The target is the bifunctional inhibitor/plant lipid transfer protein/seed storage helical domain-containing protein from Asteraceae.

Target sequence, possibly a single domain: MAKHMIWFALSLMISVSTVLLSKQGVNAQTNCQDVITKLITCESFIFGYSDEPSPQCCSSAQDLVRAANASRDVLRVTCRCLKTAVQSFPVDFSNAARITSLCHLNLSIPIDPSVNCDSL

Starting minibinder sequence: SSRELIKEYMDEVKNVKNIKDPRERARVYRRAFFLHALVRASPDSFPDEEKKEILDLILKVFKEDKEKIIKEVGISEEKLDKIIKQAEELLQ

Modelled complex:
Amino acid sequence: MAKHMIWFALSLMISVSTVLLSKQGVNAQTNCQDVITKLITCESFIFGYSDEPSPQCCSSAQDLVRAANASRDVLRVTCRCLKTAVQSFPVDFSNAARITSLCHLNLSIPIDPSVNCDSL
Amino acid sequence: SSRELIKEYMDEVKNVKNIKDPRERARVYRRAFFLHALVRASPDSFPDEEKKEILDLILKVFKEDKEKIIKEVGISEEKLDKIIKQAEELLQ
């Protein structure tokens, strides 16, 4: 009697954990809106109205890098989203590349328009 | 959230003609560029009606206010024409 209850409880805990991990993976694959929304905090620097990225801009960039470093799939999606975003509005690439050094990002990919996101 | 941000930006862009300050108008034009980037980077995340509403709005503004956008945002005419064409292709 008690043995079956313990086994059943352990099985439920394992199943719940698997569902939570699956939801994280799915979010990581589909969330370009969150990537581009975080770029909004960098608007003044990217468009050249500020000489330095704001603390909010650097915090957002660090969040993107942290998520990308934790998952290869997130890295690739983030890379594709950024390449598309750069093509979709007037971004100065020289300013965008400077975010990496000015915000002290621990990036595992180069930031340039020629990067092959699928090879990461 | 991204959905609340999109609503806020859409409302501001719809009223851009009522903005008299060129610096504030330029900020709203930049938000129209962010709306375009959101739709282009993740088109399948939008219901077809919402995607069309966003693209129709930003295309109307880009075409009607073209000279103001070039001057106040500091984008070349060639770059703006390319962005307009990209948005038109998404409607097709």

All structures and outcomes here were computed, and none has been tested by experiment.

The first trial introduced S2→T + R40→N, and the model expected better binding than from the starting design. In the binder's first helix, T2 kept the serine's hydrogen bond to target T37 and also rested against target Q33. In helix 2, R40 had lain against target T84 and hydrogen-bonded to target S88. The shorter N40 kept that bond and formed another to the T84 backbone. Either substitution could have supplied the gain, and both were carried forward in the parent, the best design so far.

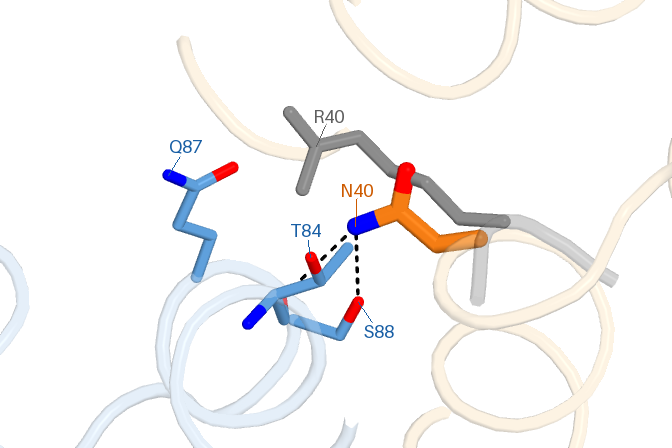
R40→N beside target T84, Q87 and S88, with the old side chain gray, the new one orange and target residues blue. Throughout, dashed lines are the polar contacts of just the one model drawn; the discussion ignores those that don't recur across predictions.

In trial 2, the H36→L variant was predicted to bind about as well as the parent. The helix 2 histidine had both touched and hydrogen-bonded to target S88. Leucine kept only the touch, while binder A37 gained contact with target A85. The hydrogen bond therefore seemed dispensable, and the parent stayed as it was.

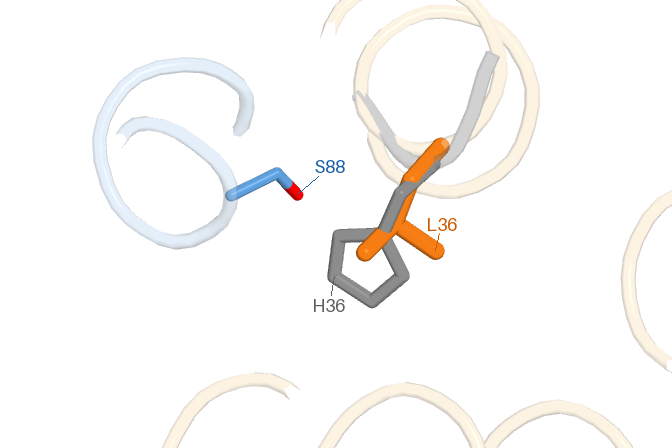
H36→L beside target S88.

Modeling of trial 3 suggested that, upon R3→K + L5→K + N40→S, the binder lost affinity. Position 3 had no lasting contact with the target in either form. In helix 1, L5 had leaned on target I40, whereas K5 only grazed target T37. S40 merely brushed target T84 and S88, without the asparagine's hydrogen bonds. Poorer fit at binder position 5, 40 or both may have been responsible, and the set was dropped.

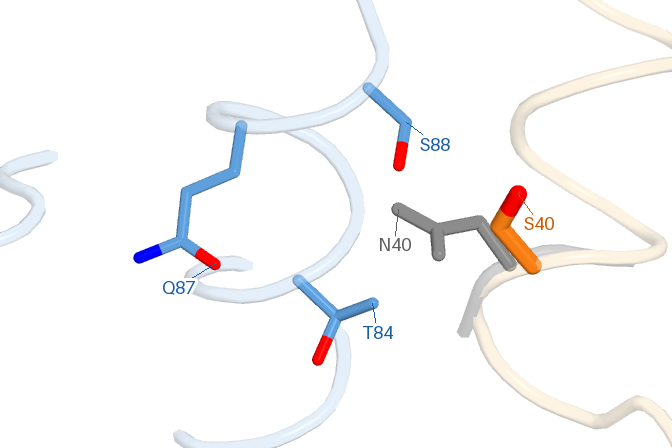
N40→S beside target T84, Q87 and S88.

After R30→V + N40→S + A41→E in trial 4, predicted affinity was greatly reduced. In the parent, these helix 2 positions had supplied a salt bridge to target E43, hydrogen bonds to target T84 and S88, and close packing against target C32 and T84, respectively. The model could not place the variant reliably, so its contacts offered no explanation. A charged glutamate may have fitted poorly in the alanine's space, but that substitution was not tested alone. None was kept.

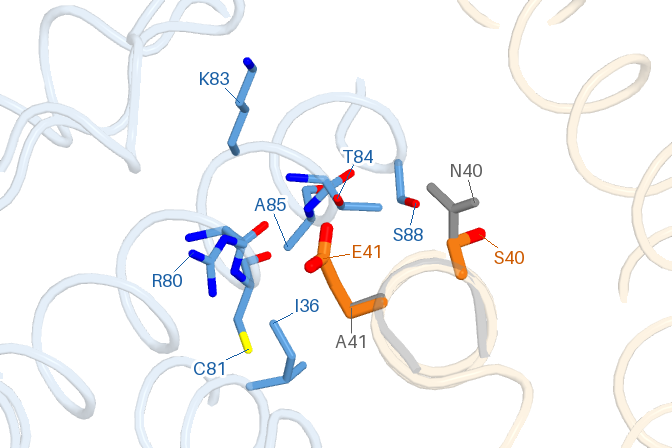
A41→E + N40→S laid onto the earlier design's pose, near target I36, C81, T84, A85 and S88.

Trial 5 compared R30→M + H36→L + A37→F with the parent, and the computed outcome was strongly negative for binding. This variant also lacked a trustworthy bound arrangement and was discarded. Since H36→L alone had been tolerated, suspicion fell on the other substitutions. Methionine could not form a salt bridge with target E43, and phenylalanine added considerable bulk where the small A37 of helix 2 had met target F89.

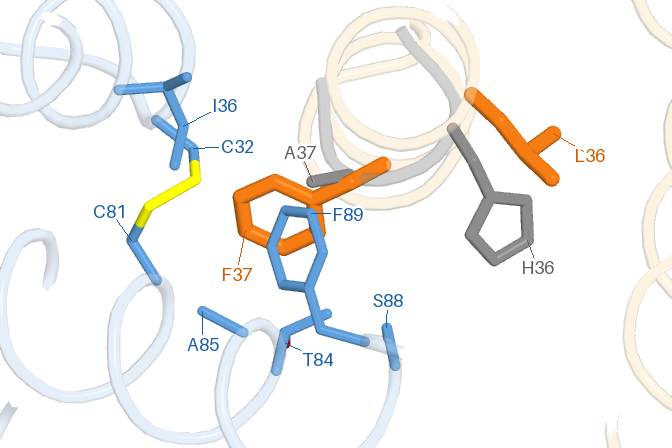
A37→F + H36→L near target I36, A85, S88 and F89.

H36→Y, in trial 6, was predicted to preserve affinity. Like leucine, tyrosine lay against target S88 without the histidine's hydrogen bond. Binder N40 lost its bond to the backbone of target T84, while binder K79 gained one to the backbone of target F89. Position 36 appeared to accept quite different side chains, and the parent kept its histidine.

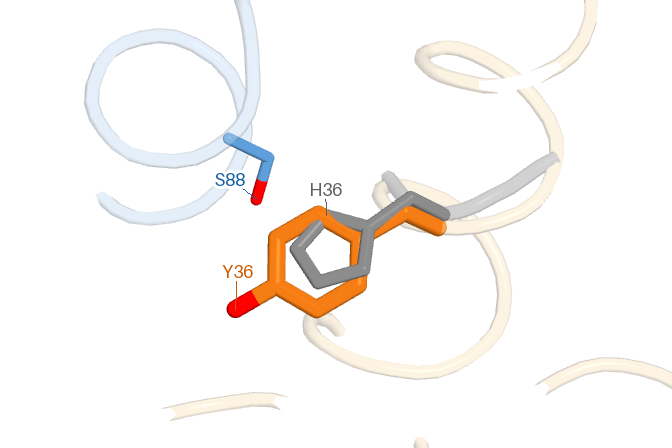
H36→Y beside target S88.

Given H36→L + A37→F + Q86→L in trial 7, the model expected sharply diminished binding. Binder Q86, in helix 4, had only skimmed target Q87 and S88, and the variant could not be positioned with confidence. This discarded set shared A37→F with trial 5 but left R30 intact. Crowding near target F89 was thus the simplest inference, although A37→F was never isolated.

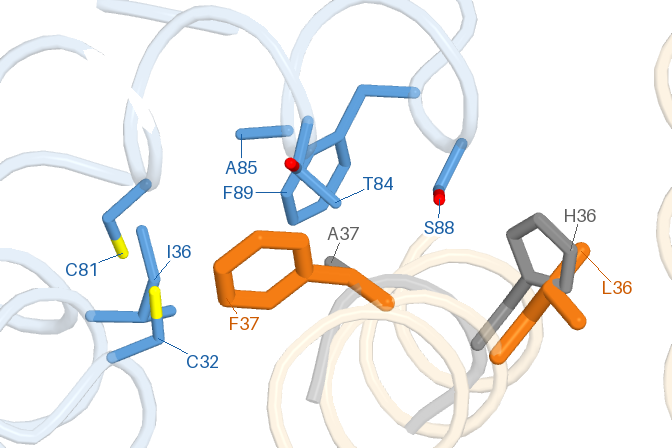
A37→F + H36→L among target C32, I36, T84, S88 and F89.

The F34→W variant of trial 8 was a stronger predicted binder than the parent. In helix 2, F34 had nestled among target L39, I40, E43, F47 and F89. Tryptophan kept those contacts, reached target I36 and F93, and hydrogen-bonded to target E43. Its larger ring and NH donor plausibly suited a hydrophobic patch bordered by an acidic residue. This variant became the parent.

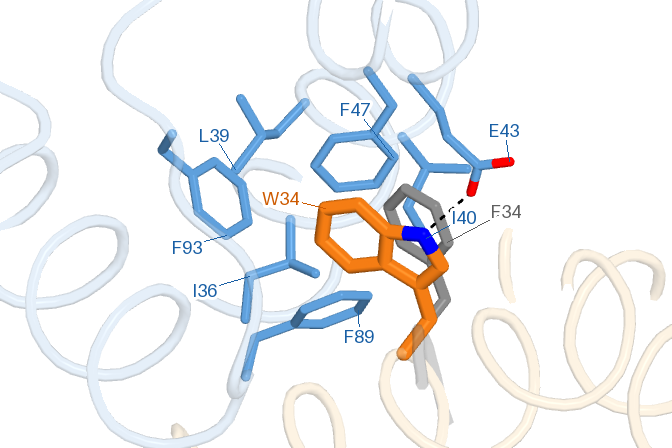
F34→W among target I36, L39, I40, E43, F47, F89 and F93.

In trial 9, modeling suggested that with A26→K + L38→W + I75→K the binder gained affinity. L38, in helix 2, had touched target Q33 and I36. W38 also covered target T37 and I40, and hydrogen-bonded to T37 and the Q33 backbone. Binder position 26, earlier in that helix, made no persistent contact before or after, and loop position 75 lost its contact with target P90. The broad tryptophan ring was the likeliest source of the gain, but all three substitutions entered the new parent together.

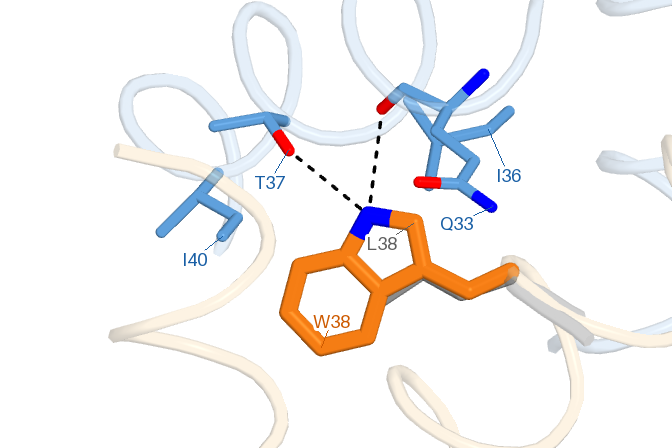
L38→W beside target Q33, I36, T37 and I40.

Predicted affinity after W34→F + H36→L + W38→L, in trial 10, was much reduced. Restoring the smaller residues at binder positions 34 and 38 removed hydrogen bonds to target E43, Q33 and T37, and position 38 no longer reached target T37 or I40. L36 again gave up the bond to target S88, which had cost little before. Losing both tryptophans was the probable cause, and the parent stood.

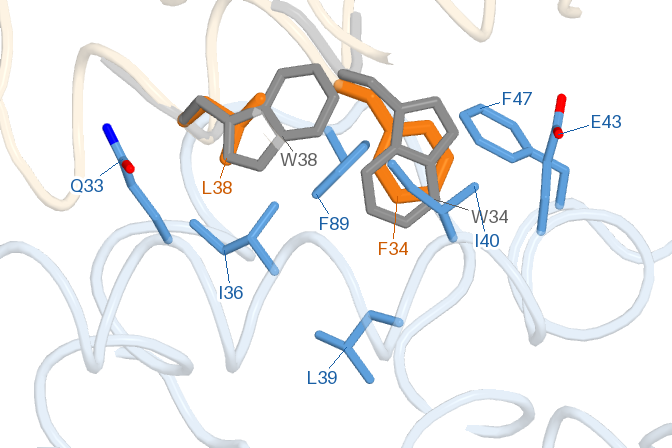
W34→F + W38→L near target Q33, I36, I40, E43 and F89.

Trial 11 set R30→K against the parent, with a computed outcome that was essentially flat. Lysine reproduced the arginine's salt bridge to target E43 and its packing against target E43, F47 and Y49. One long, positively charged side chain apparently stood in for another, and R30 was retained.

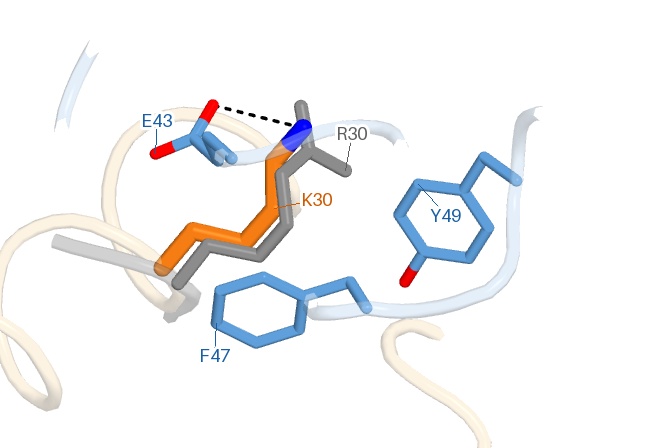
R30→K beside target E43, F47 and Y49.

S45→N, in trial 12, was predicted to leave affinity about the same. This binder loop position still hydrogen-bonded to target Q33, now through its own backbone. A backbone bond needs no particular side chain, which may explain the tolerance. The substitution was not adopted.

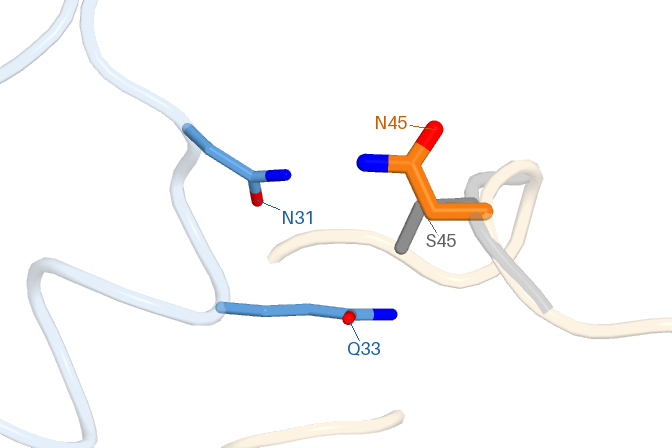
S45→N beside target N31 and Q33.

Given F33→D in trial 13, the model expected largely unaltered binding. In helix 2, aspartate still touched target F47 and F89 but lost the ring's contact with target P90. Binder N40 lost its hydrogen bonds, while binder A37, K75 and K79 formed new ones around target V86 and S88. These may have compensated, but the contacts did not clearly explain why a charge was tolerated beside aromatic residues. The parent kept F33.

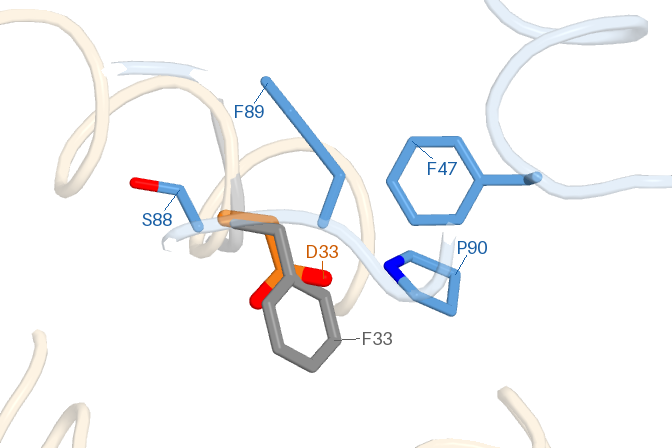
F33→D beside target F47, S88, F89 and P90.

The T2→M + S42→A variant of trial 14 was computed to be about as effective a binder as the parent. Methionine stayed against target Q33 but lost the threonine's hydrogen bonds to target D34 and T37. In the binder loop, S42 had pressed against target C32, whereas A42 only brushed C32 and Q33. These parent contacts seemed inessential, and neither substitution was taken up.

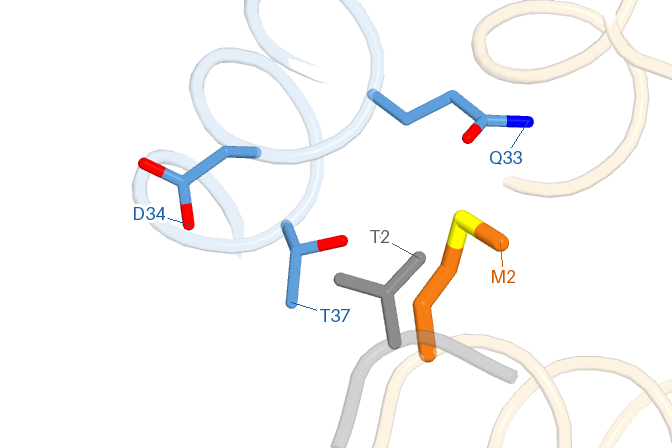
T2→M beside target Q33, D34 and T37.

Modeling of trial 15 suggested that, upon R30→V + W34→F, the binder retained its affinity. V30 still touched target E43 and F47 without a salt bridge, and F34 covered most of the tryptophan's patch without bonding to E43. Neither polar interaction appeared necessary with W38 present. This pointed toward W38→L as the main liability in trial 10, and away from position 30 in trials 4 and 5. The parent was unchanged.

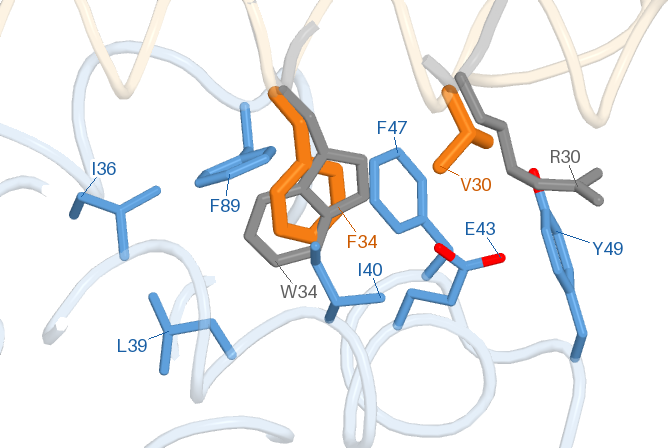
W34→F + R30→V near target I40, E43, F47, Y49 and F89.

After W34→L + W38→L in trial 16, predicted affinity fell steeply. Of the surface the tryptophans had covered, L34 reached only target I40 and F89, and L38 only target I36. The hydrogen bonds from both positions vanished. Hydrophobic character alone seemed insufficient without the reach of the rings, and the variant was dropped.

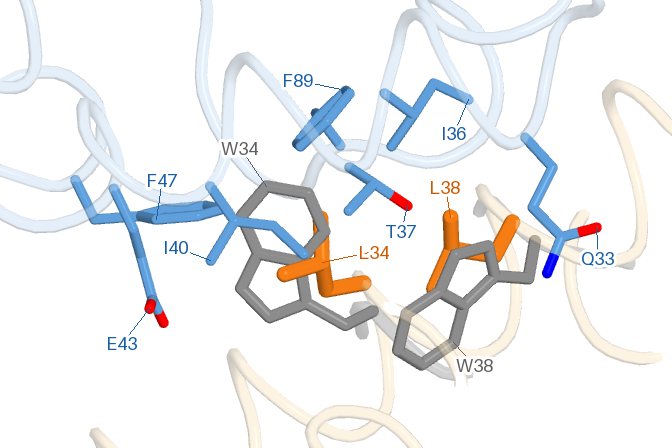
W34→L + W38→L near target Q33, I36, T37, I40, E43 and F89.

The best design overall was the parent from trial 9, carrying S2→T + A26→K + F34→W + L38→W + R40→N + I75→K. It was predicted to bind far better than the starting design, with a confidently modeled interface.

Final sequence: STRELIKEYMDEVKNVKNIKDPRERKRVYRRAFWLHAWVNASPDSFPDEEKKEILDLILKVFKEDKEKIIKEVGKSEEKLDKIIKQAEELLQ

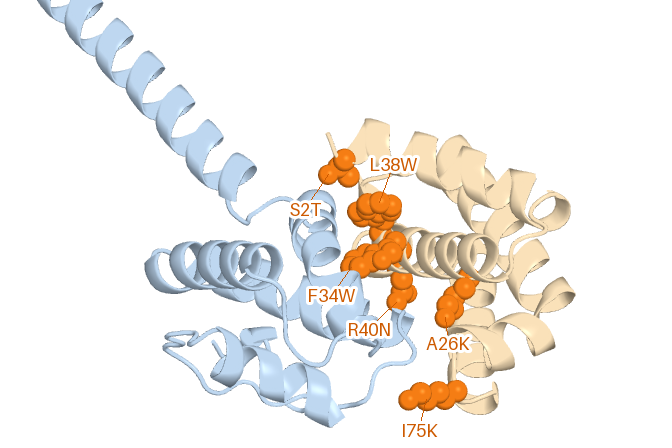
The whole final complex, with the target pale blue, the binder pale orange and side chains that differ from the start as orange spheres.

The predictions favored a binder whose second helix laid large aromatic side chains across target I36, L39, I40 and F89. Binder positions 34 and 38 appeared to carry this interface, with tryptophan favored at both, although phenylalanine at 34 was tolerated in a variant that kept W38. Alanine was the safest choice at binder positions 37 and 41, close against the target. Asparagine at 40 suited target T84 and S88, though its own contribution was never isolated.

Binder positions 2, 30, 33, 36, 42 and 45 accepted other side chains with little predicted effect. The predictions argued against shrinking both tryptophans and, on the evidence of combined substitutions only, against a bulky ring at 37, glutamate at 41, serine at 40 or lysine at 5.